Side-chain swaps in a minibinder against a HAD family hydrolase

The target, a HAD family hydrolase from Brachyspira hyodysenteriae: MNKLDLVIFDMDGLLLDTETISLAAWKKSFKNYNVNIDVEKLFFSKILGSNENAIKNTIMEISNNNEKLFYDIIKSQVDESFNIVREDGINIKKGANELIKFLNDNNIKKAIASSSIRKKVDLYLEKTNLKKEFDYIVCGDEAEFPKPYPHLYNNALQLF

The starting 63-residue minibinder: MVVAYSFYKSGSFGLPYIQAYGEDGKLIPISEEDRKILMRILELMDSDDDDDEEEIEELLEKL

Here is the predicted structure of the unmutated complex.
């Protein structure tokens, strides 16, 4: 008897190559505000894999504690991410299609639980034509405890 | 009994974090055997080798 009913995926960095988009968007945002730094070094040393507060502290330091510049850089990074994905799309990570195919062949349901907001998740899944593959999608702006992953996944299980 | 798995990245450059869920929807420990299988699948997903599809499928059948 098959007991496995569901697989829950994180979208960012697991199903989709969001890291390439994020890096490109940081480069554009820093350029938009004339911040001349080694963005790749910053990204791989202090942004990638860091929690939201750590990233915010890093950007505030780069902004010389200028709150307006800090906000503008972050907002611009988000806007540039959307622009890049709308124009160029985003790549599906290796192995993701193989996992999805296996789960489909075995009638195992699939969910996404992401810390990202619904608007981002919907755009990214639309551009990759993956939205139809998922029975349940739970986003960070819908969770009671943003970023405590067990709560996001419990919400997905309840929909199941 | 495991009814669901989740895959997500931790907030650092560490390994992807894998969770297992029981019939009541609560987290349960992953067996060492299942953990090895899941970690191997994740390694194959990061590989440049195009021949990994069959191995991923074989590993998934072991869960």
């Amino acid at each position: 008897m098959n007991k496995l009913d569901l697989v829950i995926f994180d979208m960012d960095g697991l199903l989709l190559d969001t890291e390439t988009i994020s890096l490109a968007a940081w480069k554009k945002s820093f350029k938009n505000y004339n911040v001349n730094i080694d963005v790749e070094k910053l990204f791989f040393s202090k942004i990638l894999g860091s929690n939201e507060n750590a990233i915010k502290n890093t950007i505030m330091e780069i902004s010389n504690n200028n709150e307006k510049l800090f906000y503008d850089i972050i907002k611009s990074q988000v806007d540039e991410s959307f622009n890049i994905v709308r124009e160029d799309g985003i790549n599906i990570k290796k192995g993701a299609n193989e996992l999805i195919k296996f789960l489909n062949d075995n009638n195992i349901k699939k969910a996404i639980a992401s810390s990202s907001i619904r608007k981002k998740v919907d755009l990214y899944l639309e551009k990759t034509n993956l939205k139809k593959e998922f029975d349940y999608i739970v986003c960070g702006d819908e969770a009671e405890f943003p970023k405590p992953y067990p709560h996001l996944y419990n919400n997905a299980l309840q929909l199941f | 009994m495991v009814v669901a798995y989740s895959f997500y990245k931790s907030g650092s450059f560490g390994l992807p974090y894998i969770q297992a869920y029981g019939e009541d929807g609560k987290l349960i420990p992953i067996s060492e055997e299942d953990r090895k299988i899941l970690m191997r699948i994740l390694e194959l997903m990061d590989s440049d080798d195009d021949d990994d599809e069959e191995e991923i499928e074989e590993l998934l059948e072991k869960l």

In the starting model, the binder's first strand paired backbone to backbone with target residues Asp5 to Asp10. Its helices and their acidic connecting loop met a second patch, running from target Lys93 and Lys94 to Leu99 and Phe102. All structures here, and all gains, losses and ties, were computed rather than measured.

Let's begin with F7V, E23L, L27M and M45W, which together were predicted to hurt binding. The variant could not be placed reliably and was dropped. Binder Phe7 had rested against target Phe9 and Leu14, and binder Met45 against target Gly95, Ala96 and Leu99, while loop positions 23 and 27 had no consistent contacts. Valine may have underfilled one site or tryptophan crowded the other, but neither was tested alone.

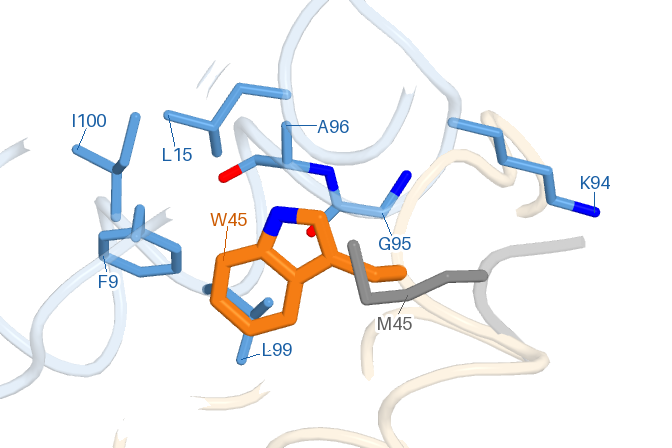
M45W laid onto the earlier pose, with the old side chain gray, the new one orange and target residues, including Gly95, Ala96 and Leu99, blue. Only one of the repeated predictions is pictured each time, with dashes for its possible hydrogen bonds; a bond that most other predictions lack is treated as absent in the text.

With S12G in place, the binder was expected to bind about as well as before. This loop position lost its backbone hydrogen bond to target Gly49 and only grazed target Leu48, while binder Phe7 gained contact with target Val7. The bond was perhaps dispensable or compensated for. Serine stayed.

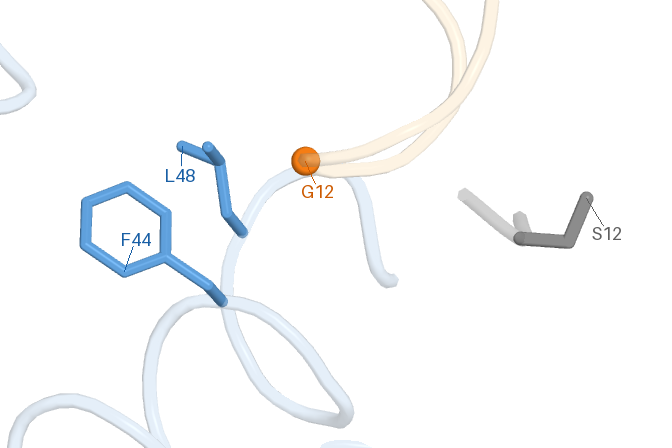
S12G near target Phe44 and Leu48, with the old binder laid onto the new pose.

V2K and L63Y were evaluated together, and the prediction was strongly favorable. Binder Val2 had only brushed the target, and Leu63 had no consistent partner. Now Lys2 lay against target Phe160, and Tyr63 against target Met1 and Phe102. Lysine's long hydrocarbon stem and tyrosine's ring can both cover nonpolar surface, so either end of the binder could have contributed. This variant became the running best.

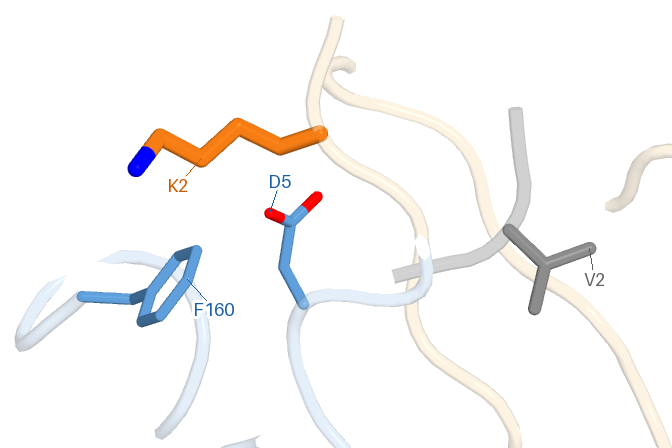
V2K near target Asp5 and Phe160, with the old binder laid onto the new pose.

What L38F did to predicted binding was strengthen it. In the binder's first helix, Leu38 had made no lasting contact, whereas phenylalanine reached target Leu4. Binder Tyr63 also traded target Met1 for Leu4. The larger ring probably filled a hydrophobic gap, and the swap was kept.

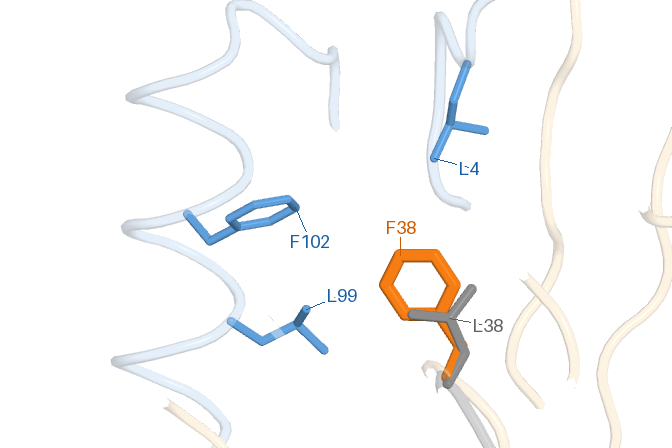
L38F with target Leu4, Leu99 and Phe102.

The variant carrying F7H, F13M, E23Q and D46N was predicted to bind far less well than the running best. It had no dependable binding geometry and was discarded. Binder Phe7 had nestled among target Val7, Phe9, Leu14 and Leu99, a greasy setting that probably suited polar histidine poorly. However, the step also replaced binder Phe13, which touched target residues including Glu19 and Leu48, and removed the charge that paired binder Asp46 with target Lys93, so the blame could not be assigned.

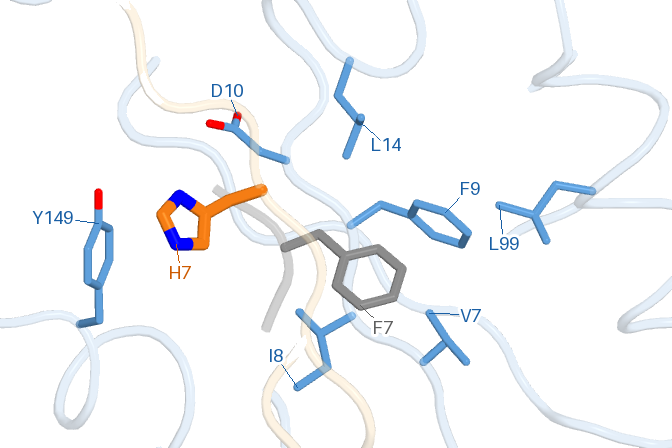
F7H among target residues including Val7, Phe9, Leu14 and Leu99.

Let's talk about F7L, K9T, G25Q and L44M, which hurt modelled binding and were not kept. Binder Leu7 preserved the strand's hydrogen bonds and still touched target Val7, but no longer reached Phe9, Leu14 or Leu99. Binder Thr9 lost lysine's hydrogen bonds to target Asp10 and Gly13. Binder Gln25 lay against target Asn154 and Leu157, and position 44 kept its backbone bond. Thinner packing along the strand was a plausible cause, though no swap was isolated.

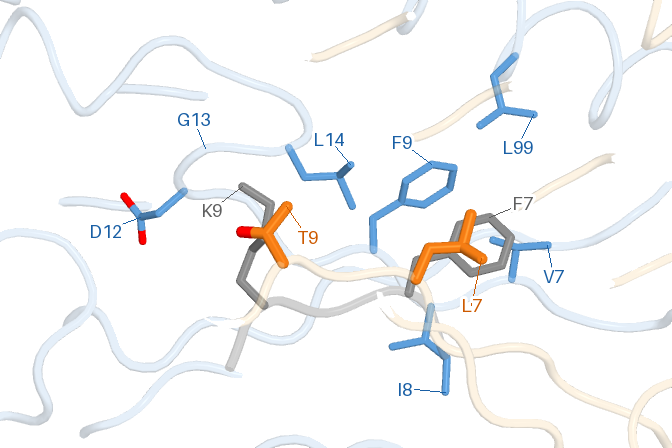
F7L and K9T with target residues including Val7, Phe9, Gly13 and Leu14.

With M1S, S6R, S31P and I56V in place, the binder was expected to bind better. On the strand, Ser6 had only skimmed target Ile8, while Arg6 reached target Tyr153, whose ring offers a good surface for arginine's flat tip. Binder Ser1 hydrogen-bonded to target Asn2, binder Val56 settled against target Gly95, and Pro31 had no regular partner. All four were carried forward, and the credit belonged to the group.

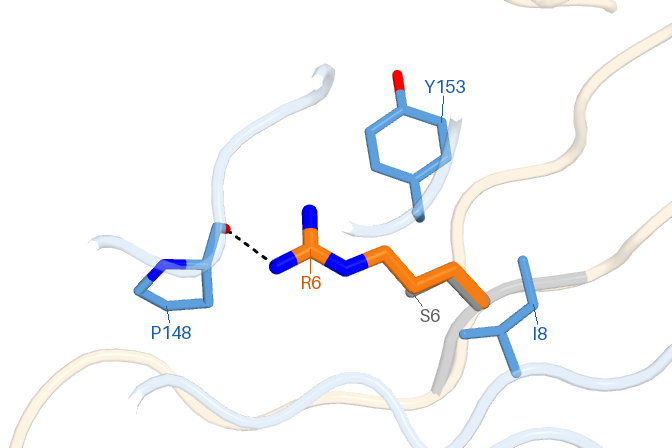
S6R with target Ile8, Pro148 and Tyr153.

D46T and V56R were evaluated next, and the computed effect was neutral. Threonine removed a negative charge near target Glu19 and touched target Leu14, while arginine met target Gly95 as valine had. Some hydrophobic contacts appeared elsewhere, but binder Asp50 lost its salt bridge to target Lys94. These changes may have cancelled, and neither swap was kept.

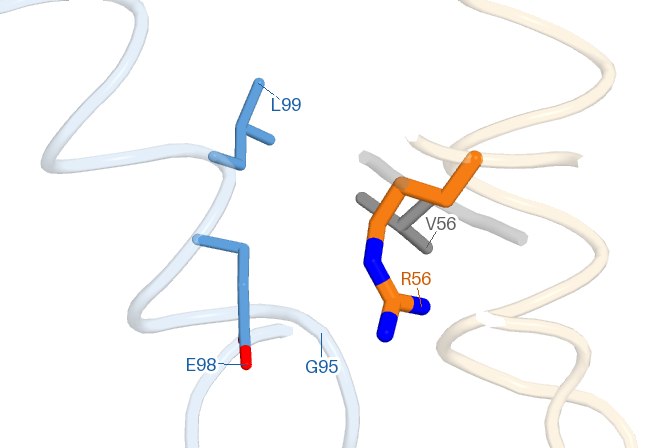
V56R with target Gly95, Glu98 and Leu99.

What Y5L and E53T did to predicted binding was weaken it, so both were dropped. Binder Leu5 retained tyrosine's contact with target Leu4 and its backbone bonds to target Leu6 and Ile8. In the second helix, Thr53 still touched target Glu98 but lost Lys94. The contacts did not clearly explain the decline, though leucine may have covered less surface than the ring.

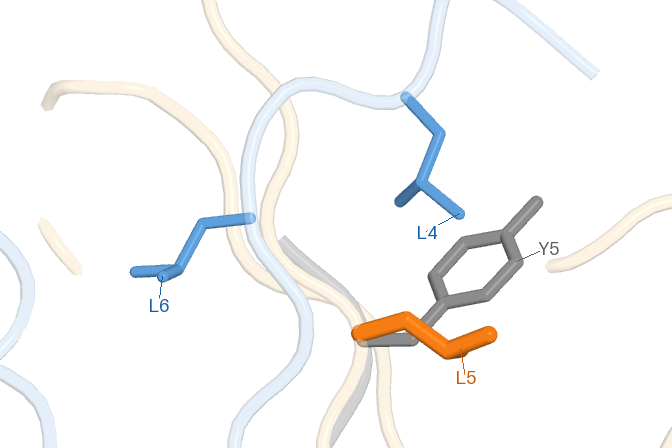
Y5L with target Leu4 and Leu6.

The Y5P variant was predicted to bind far more weakly than the running best. No trustworthy arrangement of the complex emerged, and tyrosine stayed. Binder position 5 had paired with target Leu6 and Ile8 through its backbone. Proline lacks an amide hydrogen and fits poorly within a strand, so it probably disrupted that pairing.

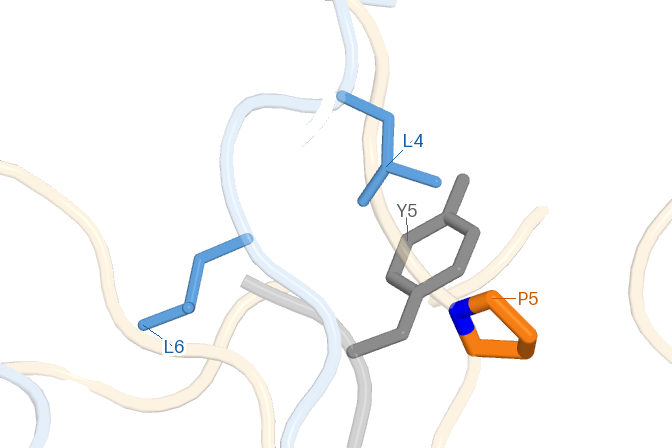
Y5P laid onto the earlier pose, beside target Leu4 and Leu6.

Let's turn to S12R, F13L, D48L and L60A, which badly hurt modelled binding. The binder shifted on the target. Its Leu60 had leaned on target Leu99 and Phe102, but Ala60 sat by target Leu23 and Ala24. Binder Arg12, Leu13 and Leu48 found new contacts, including target Phe44, Glu19 and Gly95 respectively, while binder Arg6 lost target Tyr153. Shrinking a hydrophobic anchor may have released the helix, although the loop swaps could also have driven the move. None was kept.

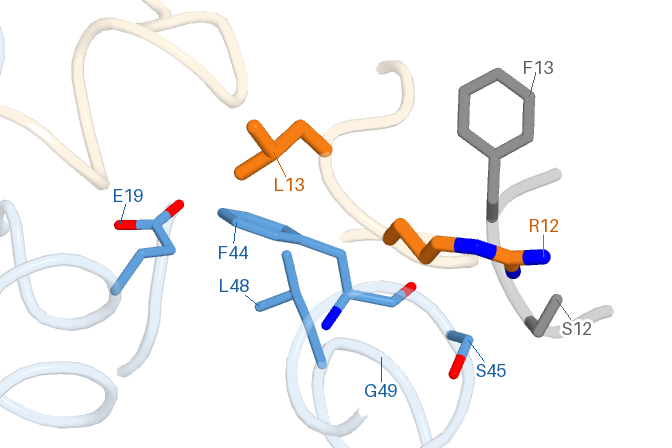
S12R and F13L near target Glu19, Phe44 and Leu48, with the old binder laid onto the new pose.

With K9L in place, predicted binding was about the same. At the end of the binder's strand, lysine had formed a salt bridge with target Glu19 and hydrogen bonds with target Asp10 and Gly13. Leucine simply rested on target Gly13 and Leu14, suggesting that nonpolar contact could stand in for those polar links. Lysine stayed.

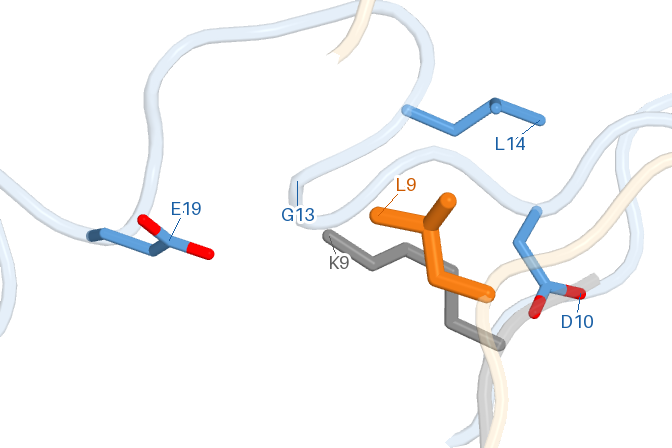
K9L with target Asp10, Gly13, Leu14 and Glu19.

D52A was evaluated alone, and the prediction was favorable. In the binder's second helix, Asp52 had by now hardly any contact with target Lys94, whereas alanine fitted against it. Alanine favors helices and is cheaper to bury than a charge, which may explain the gain. Elsewhere, binder Pro31 and Asp34 picked up target Asn2. The swap joined the running best.

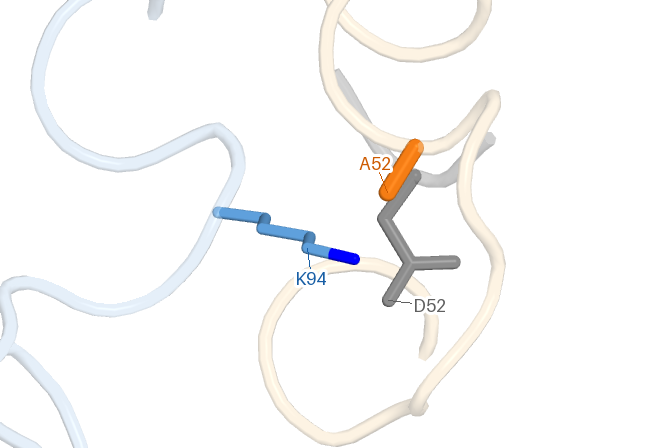
D52A beside target Lys94.

What E57R did to computed binding was leave it much as it was. Binder Glu57 had sat near the like-charged target Glu98, and arginine turned that into a salt bridge. Such pairs often yield little when water competes for both charges, as may have happened here. The swap was not kept.

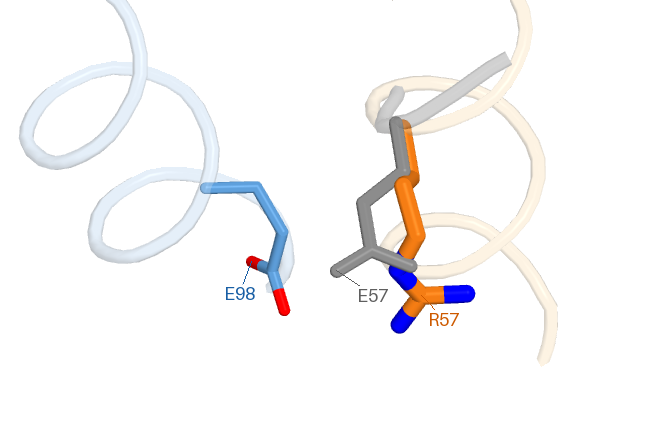
E57R beside target Glu98.

The F38Y variant was expected to bind about as well as the running best. Either ring lay against target Leu99, and the added hydroxyl found no hydrogen-bond partner on the target. Phenylalanine stayed.

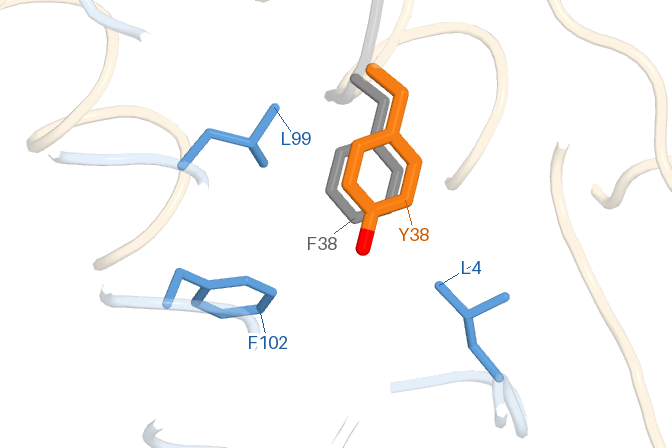
F38Y with target Leu4, Leu99 and Phe102.

Let's consider E53S, which left predicted binding about the same and was not adopted. Binder Glu53 had lain along target Lys94 and Glu98, while serine hydrogen-bonded to the backbone of target Gly95. This tolerance suggested that Y5L caused the earlier loss when paired with E53T, although serine and threonine need not behave alike.

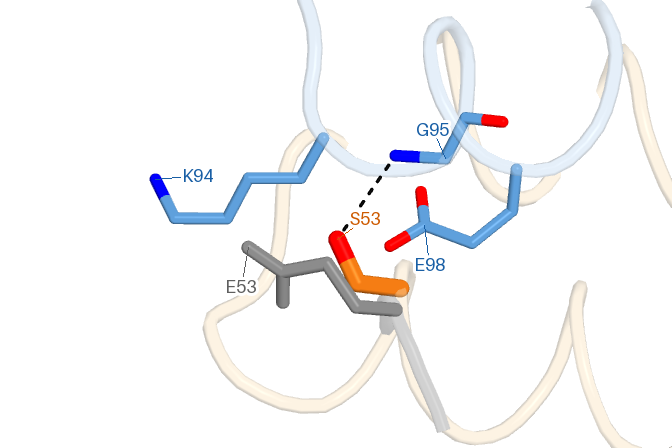
E53S with target Lys94, Gly95 and Glu98.

The best design overall carried M1S, V2K, S6R, S31P, L38F, D52A, I56V and L63Y. It had a confidently modelled interface and was predicted to bind far better than the start.

Its sequence: SKVAYRFYKSGSFGLPYIQAYGEDGKLIPIPEEDRKIFMRILELMDSDDDDAEEEVEELLEKY

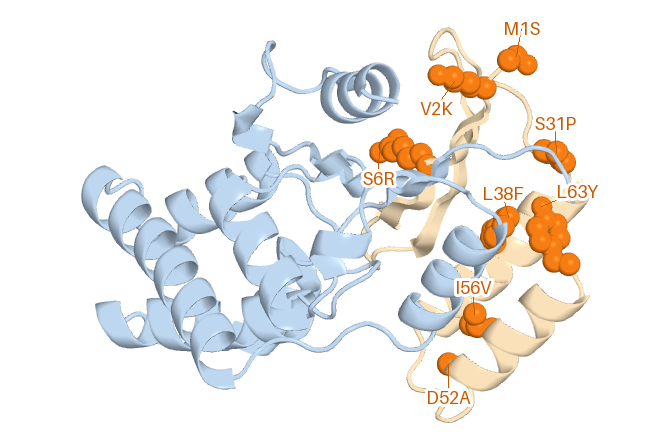
The whole final complex, with the target pale blue, the binder pale orange and side chains that differ from the start as orange spheres.

For this target, the predictions favored a binder strand paired through positions 3, 5 and 7 with target Asp5 to Asp10, with aromatic rings retained at 5 and 7. Around target Leu99 and Phe102 they favored substantial nonpolar side chains: phenylalanine or tyrosine at binder position 38, and leucine at 60. Alanine was preferred to aspartate at 52. Binder Lys2, Arg6 and Tyr63 reached the target's aromatic rings, though each arrived alongside other swaps.

Binder positions 9, 12, 53 and 57 each tolerated a single swap, and an added salt bridge brought no clear predicted gain. The clearest thing to avoid was proline within the pairing strand. On the less certain evidence of combined swaps, the predictions also disfavored smaller or more polar side chains at 7, leucine at 5 and alanine at 60.